# Nanobody variants against a Bacillota pseudouridine synthase

This site on a Bacillota pseudouridine synthase mixes nonpolar side chains with acidic, basic and polar ones, many of them in loops. A binder has to cover the greasy patches without stripping water from nearby charges and leaving them unpaired.

Target sequence: MKDLYYILMYNNLGNVKECKTLIKHGLIQVNGVVETNCKRKIQEEDVLIYQGKMLKSQPFHYLMLNKPQGYLCANKDEKEKCVVDLIDYPDCFCLGRLDRDTTGLLILTNDKSLKKLLLPQNHVEKTYLVETKERLNKEDQEAFKRGIIIDQKIQCLPAKLEIIDDYHGYVTIEEGKYHQIKKMFLSLKNEVVSLKRISFDEIFLDENLSEGMSRPLNKEERNKLIKKAAQY

Starting nanobody (VHH): QVQLVESGGGMVQPGGSLRLSCAASGFTFRLYGMSWVRRAPGKGPEWVSYIGNTGYKKLYADSVKGRFTISRDNAKNTLYLQMNSLKPEDTALYYCARIERRTKEMAYWGQGTQVTVSS

Folding the sequences together gives this model.
């Protein structure tokens, strides 16, 4: 939580002196009431209004989206729906993109320091729920454990397949090669029917968050990501 | 062309309830956060409530918390304000406002709907 005058600086309303002057002159409303205390602590849920404009209550946003099928992880596309259309802060980028037809946990943020989590050498774990066309078996689990060769020449890192039933499993990978999970099953003469990301690092998709809906990450979730990124 | 049409106002006794509606057209409603703002006689605009584009985030002015509930139906392009336990202080012309995506300015296109709370 930050002092009100500092939040005004985040909103580019001036230096310390100028922002304190705006507050002292009664030009800032907090939750519908004029606030003159420059050191009022601002919480995420506070609504700040200046000259009919809703100000950012915090400089960074961290959102969880339960991504629906058919949306691109892009800022803009002439023909396709984009995930930024489903959130209140369209200046965010996707932290670990999902394919158009992949569903589930998508994290969006404007905190560029978290981009370190996407670097291939950092091996951040992601877990997906997969549905396959053909039966899963123990040989498949052993193949994932050894590291599957995709595109007939590309060696994937060791991964984990945890079989749930004949046609469903959890797949955990430490890398994000193009269409990797789909290609891994293709190499095993199987086909992915549906793919849903359920976790990114220590962040799990909220079971109460409906498909197509988003919410802010809570404090624990944000701290886990920021702490992880700081290790690199 | 963008349109916002407020309705559902009226006269009510203290302690009563009203449900306001705001019908939106001429833009992709589901992409925008929305607010209710009121203007009492002789006073400037007072922000009342905000709802995010998906309906998940809902925020209220301190003066109405616990009494008012904002909601939206993106399939019907309609914003709502359920007002319970109304007080004479709630008497005002109520407007819905679209929150501009980049500037975050509150934009008004309707004439508002009058709420009058008196004995």
């Amino acid at each position: 939580m930050k002092d009100l005058y500092y939040i005004l600086m985040y909103n580019n309303l001036g230096n310390v002196k100028e922002c304190k002057t705006l507050i002292k002159h009664g030009l800032i409303q907090v939750n519908g009431v004029v606030e003159t205390n420059c050191k009022r602590k601002i919480q995420e849920e506070d609504v700040l209004i200046y000259q009919g404009k809703m100000l950012k209550s915090q400089p960074f946003h961290y959102l969880m989206l339960n991504k629906p099928q058919g949306y691109l992880c892009a800022n803009k596309d002439e023909k396709e729906k984009c995930v930024v259309d489903l959130i209140d802060y369209p200046d965010c980028f996707c932290l670990g993109r999902l394919d158009r037809d992949t569903t589930g946990l998508l994290i969006l943020t404007n905190d560029k320091s978290l981009k370190k989590l996407l670097l291939p050498q950092n091996h951040v774990e992601k877990t997906y729920l997969v549905e396959t066309k053909e039966r899963l078996n123990k040989e498949d689990q052993e193949a994932f454990k050894r590291g599957i060769i995709i595109d007939q020449k590309i060696q994937c890192l060791p991964a984990k397949l945890e079989i749930i039933d004949d046609y469903h499993g959890y797949v955990t990978i430490e890398e994000g090669k193009y269409h990797q999970i789909k290609k891994m099953f293709l190499s095993l003469k199987n086909e992915v029917v549906s793919l849903k990301r359920i976790s990114f690092d220590e962040i799990f998709l909220d079971e109460n968050l409906s498909e197509g809906m988003s919410r802010p990450l809570n404090k624990e979730e944000r701290n886990k990501l920021i702490k992880k990124a700081a290790q690199y | 062309q963008v349109q916002l049409v407020e309705s559902g106002g009226g006269m009510v006794q203290p302690g009563g309830s009203l449900r306001l509606s705001c019908a939106a057209s001429g833009f992709t409603f589901r992409l925008y956060g929305m607010s209710w703002v009121r203007r009492a006689p002789g006073k400037g605009p007072e922000w009342v409530s905000y709802i995010g584009n998906t309906g998940y985030k809902k925020l209220y002015a301190d003066s109405v918390k616990g009494r008012f509930t904002i909601s939206r139906d993106n399939a019907k392009n309609t914003l709502y304000l359920q007002m319970n336990s109304l007080k004479p202080e709630d008497t005002a012309l109520y407007y819905c406002a679209r929150i501009e995506r980049r500037t975050k300015e509150m934009a008004y296109w309707g004439q508002g709907t009058q709420v009058t709370v008196s004995s």

All structures and binding outcomes here come from computation, not experiment. Residues are numbered sequentially along each chain, not by an antibody scheme. Each step is compared with the parent sequence, the best design up to that point.

## Step 1: Y56F and L59R

Together, the CDR2 replacements Y56F and L59R are expected to hurt. In the parent, Y56 rests against target S214, R215 and P216, and L59 against target E45 and V47. The variant cannot be placed reliably, so the cost could lie in the missing hydroxyl, a charge beside valine, or both. Neither is kept.

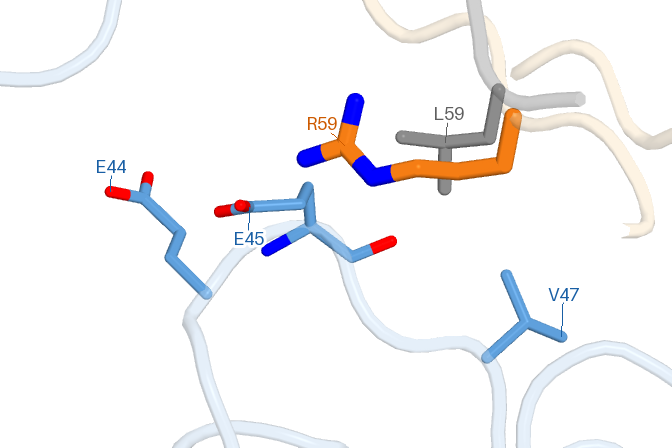
L59R is shown with the old side chain in gray, the new one in orange, and target E44, E45 and V47 in blue. Each close-up shows one of several predicted models, with close polar atoms joined by dashes; the text follows the consensus of the predictions, so the two can differ.

## Step 2: R30K and G52Y

Pairing R30K in CDR1 with G52Y in CDR2 is expected to hurt. Binder R30 has no consistent partner, while binder G52 grazes target D88. A tyrosine may be too bulky there, but the variant's binding geometry is uncertain and the two effects cannot be separated. The parent stays.

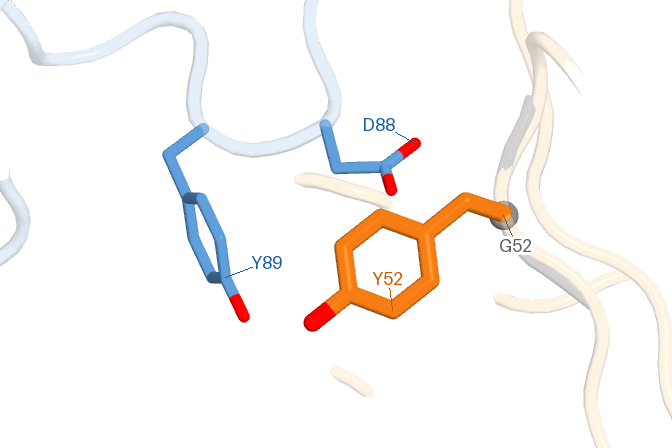
G52Y is overlaid on the parent's pose beside target D88 and Y89.

## Step 3: R101P

R101P, in CDR3, is expected to hurt and is dropped. The arginine only brushes target V84, I87 and P90. No dependable pose emerges for the variant, though proline's restricted backbone could plausibly reshape the loop.

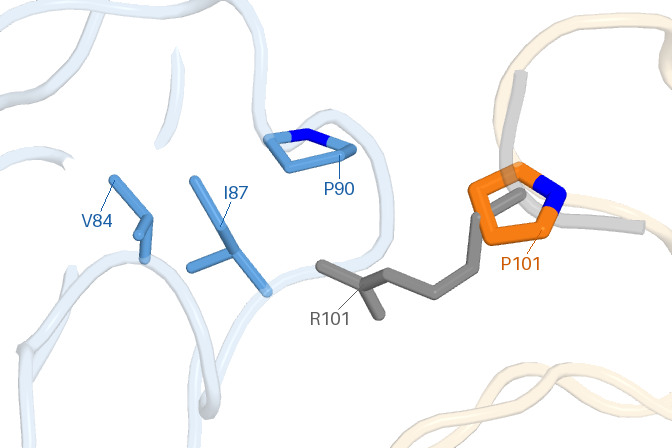
R101P is overlaid on the parent's pose near target V84, I87 and P90.

## Step 4: I99L

The CDR3 replacement I99L is expected to hurt. I99 sits against target M54, whereas the leucine variant has no trustworthy placement. These side chains are isomers, so shape may matter here beyond hydrophobicity. Isoleucine stays.

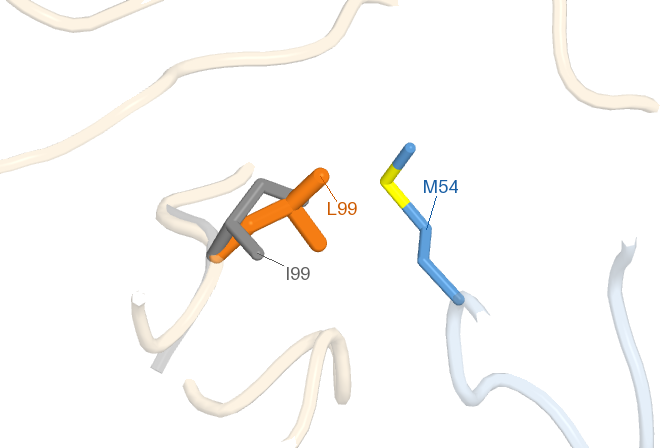
I99L is overlaid on the parent's pose next to target M54.

## Step 5: T54N and E105Q

Combining T54N in CDR2 with E105Q in CDR3 is expected to help. Binder N54 lies against target M213, as threonine does. Q105 keeps the contact with target K53 and adds hydrogen bonds to the backbone of target Q51 and G52. Nearby, binder M106 trades packing against target M54 for target G52.

An amide can donate hydrogen bonds where a carboxylate cannot, which may contribute, but neither replacement can be credited alone. Both enter the parent sequence.

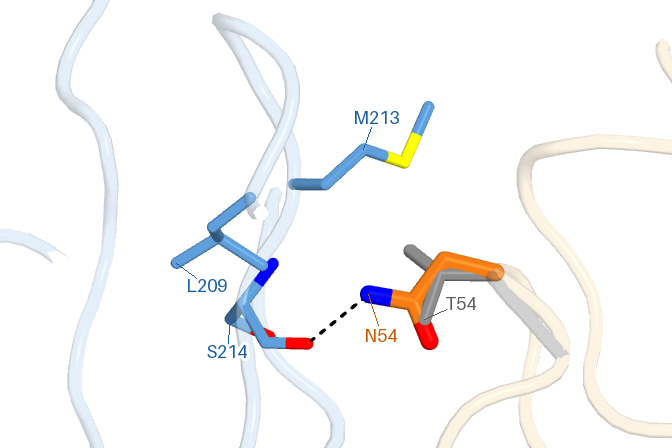
T54N is shown near target L209, M213 and S214, with the old binder overlaid on the new pose.

## Step 6: Y50K and I99M

Y50K in CDR2 with I99M in CDR3 is expected to hurt badly. Both original residues touch target M54, and the variant cannot be positioned with confidence. Exchanging a ring and a branched side chain for flexible chains, one charged, may spoil the methionine's nonpolar surroundings. The pair is dropped.

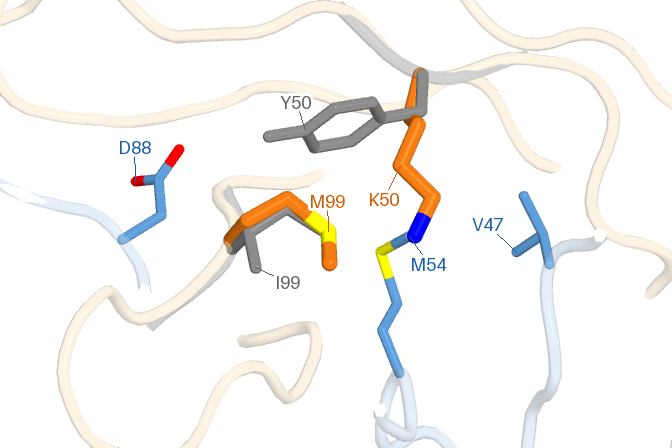
Y50K and I99M are overlaid on the parent's pose with target V47, M54 and D88.

## Step 7: N54R

In CDR2, N54R is expected to hurt severely. The asparagine nestles against target M213, while the arginine variant finds no convincing pose. Its length or charge may be hard to accommodate beside this strand. N54 stays.

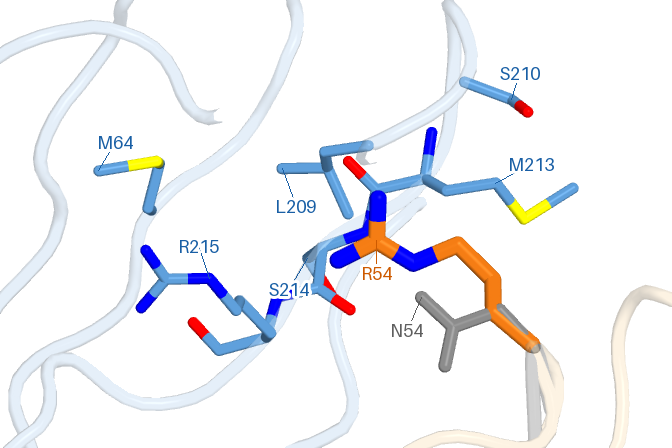
N54R is overlaid on the parent's pose among target residues including M213, S214 and R215.

## Step 8: K104F

The CDR3 replacement K104F is expected to help. Both residues pack against target M54 and share a backbone-to-backbone hydrogen bond with it. Phenylalanine gives up lysine's hydrogen bond to the backbone of target D88 but gains contact with target Y89. A ring spanning methionine and tyrosine probably outweighs the lost polar bond. F104 is carried forward.

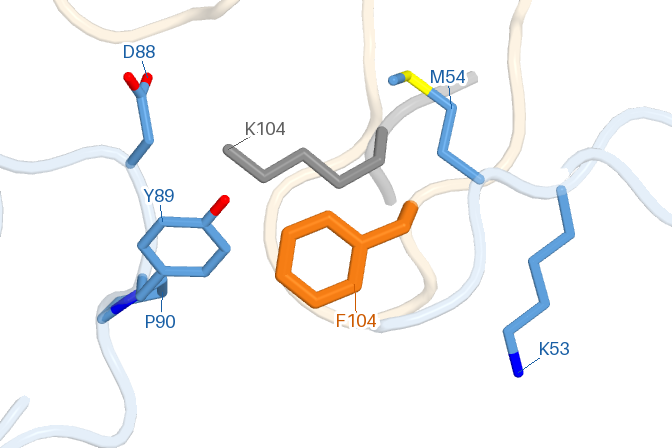
K104F is shown with target K53, M54, D88, Y89 and P90.

## Step 9: G33A

G33A, in CDR1, is expected to make little difference. Glycine skims target D88, and alanine has no lasting contact. Binder R101 gains packing with target L86, R102 a salt bridge with target D85, and F104 contact with target D88. Meanwhile, binder L31 leaves target D85, N53 loses a hydrogen bond to that residue's backbone, and Y50 loses one to target D88. These shifts may cancel, and the parent is unchanged.

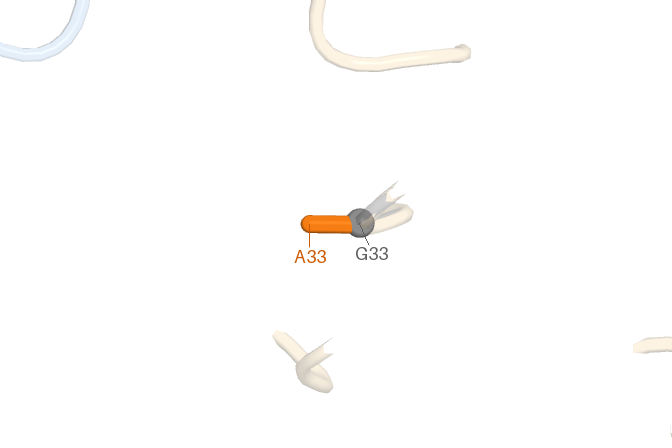
G33A is shown with the old binder overlaid on the new pose and no target residue close enough to draw.

## Step 10: K57E

Reversing a CDR2 charge with K57E is expected to help. Glutamate preserves the hydrogen bond to target Y89 but brings a like charge near target D88. Binder N53 gains packing against D88, while binder Y50 loses its hydrogen bond to it. These contacts do not readily explain the gain. E57 joins the parent sequence.

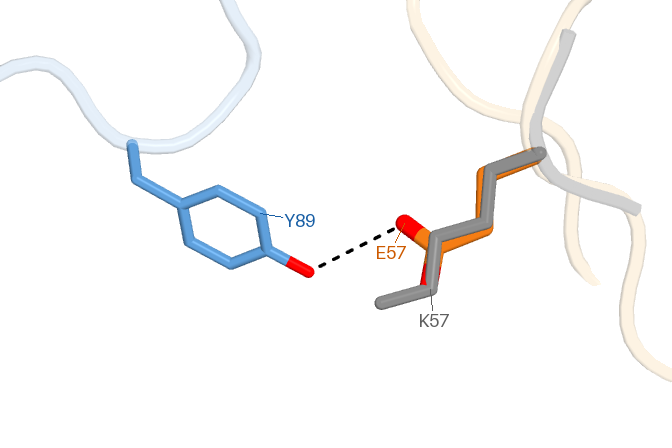
K57E is shown beside target Y89.

## Step 11: Q105V

Q105V, in CDR3, is expected to be roughly neutral. Valine still leans on target K53 but cannot form glutamine's hydrogen bonds to the backbone of target Q51 and G52. Those bonds therefore seem dispensable, perhaps because they merely replace bonds to water. The parent retains Q105.

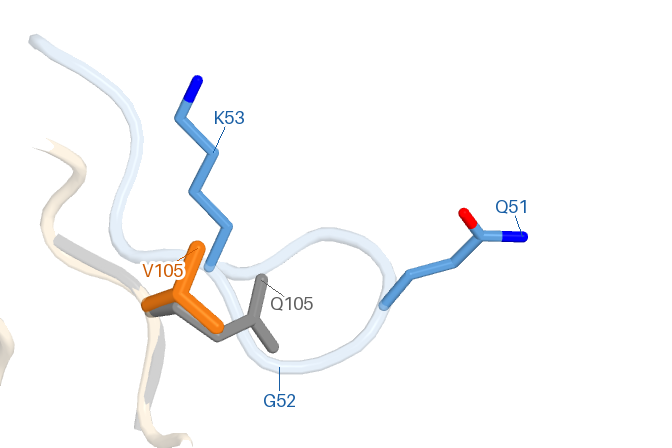
Q105V is shown with target Q51, G52 and K53.

## Step 12: Y56E and F104M

Y56E in CDR2 and F104M in CDR3 are together expected to hurt greatly. Y56 covers target R215 and P216, whereas glutamate hardly reaches R215. M104 preserves both interactions with target M54 but loses target Y89. Hydrogen bonds also disappear from binder W47 to target Q29, E57 to target Y89, and R101 to the backbone of target V84. Lost aromatic packing is a plausible cause, though neither position can be singled out. Both rings stay.

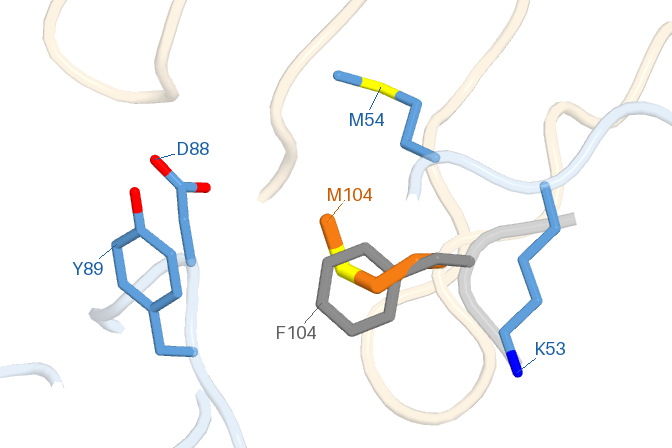
F104M is shown with target K53, M54, D88 and Y89.

## Step 13: G52N

The CDR2 replacement G52N is expected to hurt. Glycine's faint contact with target D88 goes, and asparagine finds no stable partner. Binder F104 gains contact with D88, but binder N53 loses both its backbone hydrogen bond and its packing there, and L31 leaves target D85. A side chain at binder position 52 may displace the loop, which would also fit step 2. Glycine is retained.

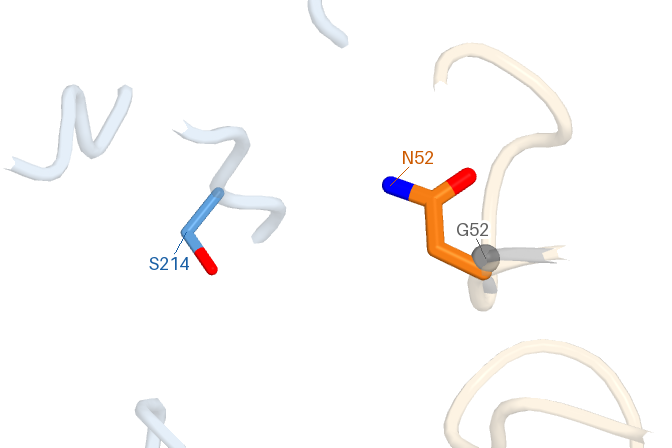
G52N is shown near target S214, with the old binder overlaid on the new pose.

## Step 14: N54M

N54M, in CDR2, is expected to hurt substantially and is not kept. In this parent, N54 touches target M213 and hydrogen-bonds to target S214. Methionine keeps only the packing, and binder R101 loses contact with target P90. Taken with threonine and arginine, this suggests a preference for a short polar side chain.

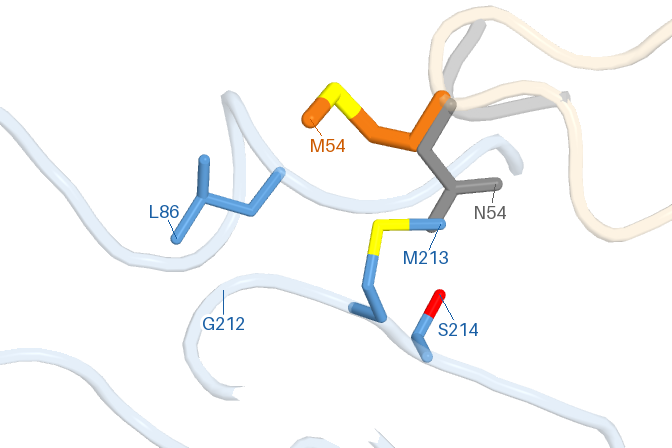
N54M is shown with target L86, G212, M213 and S214.

## T54N, K57E, K104F and E105Q together

The best design in the series carries these four replacements. Its interface is modelled with confidence, and it is predicted to bind far better than the start.

Final sequence: QVQLVESGGGMVQPGGSLRLSCAASGFTFRLYGMSWVRRAPGKGPEWVSYIGNNGYEKLYADSVKGRFTISRDNAKNTLYLQMNSLKPEDTALYYCARIERRTFQMAYWGQGTQVTVSS

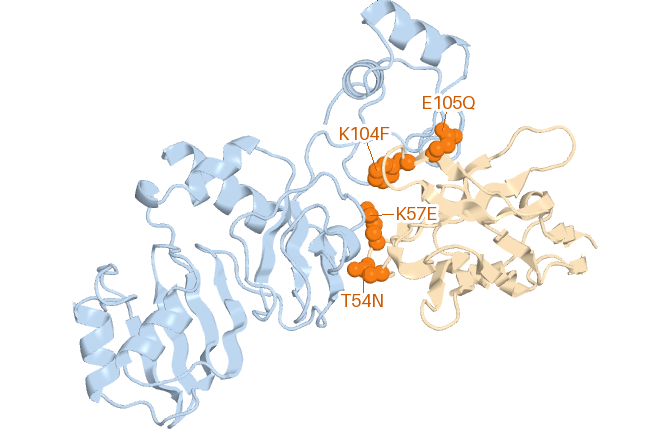
The whole complex shows the target in pale blue, the binder in pale orange, and the side chains that differ from the start as orange spheres.

## What this target wants

The predictions favor nonpolar packing around target M54, supplied by binder Y50, I99 and F104, whose ring also reaches target Y89. Along target M213 to P216, they favor a short polar residue at binder position 54. Tyrosine appears suitable at 56, though it is only replaced alongside other changes. Glutamate is preferred to lysine at binder position 57, while 105 accepts glutamine or valine.

Binder W47 and M106 cover target I49, and backbone hydrogen bonds join binder D62, F104 and M106 to target N31, M54 and G52, respectively. The side-chain needs at binder positions 47, 62 and 106 remain untested.

On the binder, the predictions argue against long side chains at 54, leucine at 99, proline at 101 and replacing glycine at 52. Charges in place of Y50 or Y56 also warrant caution, since each belongs to a pair expected to hurt greatly.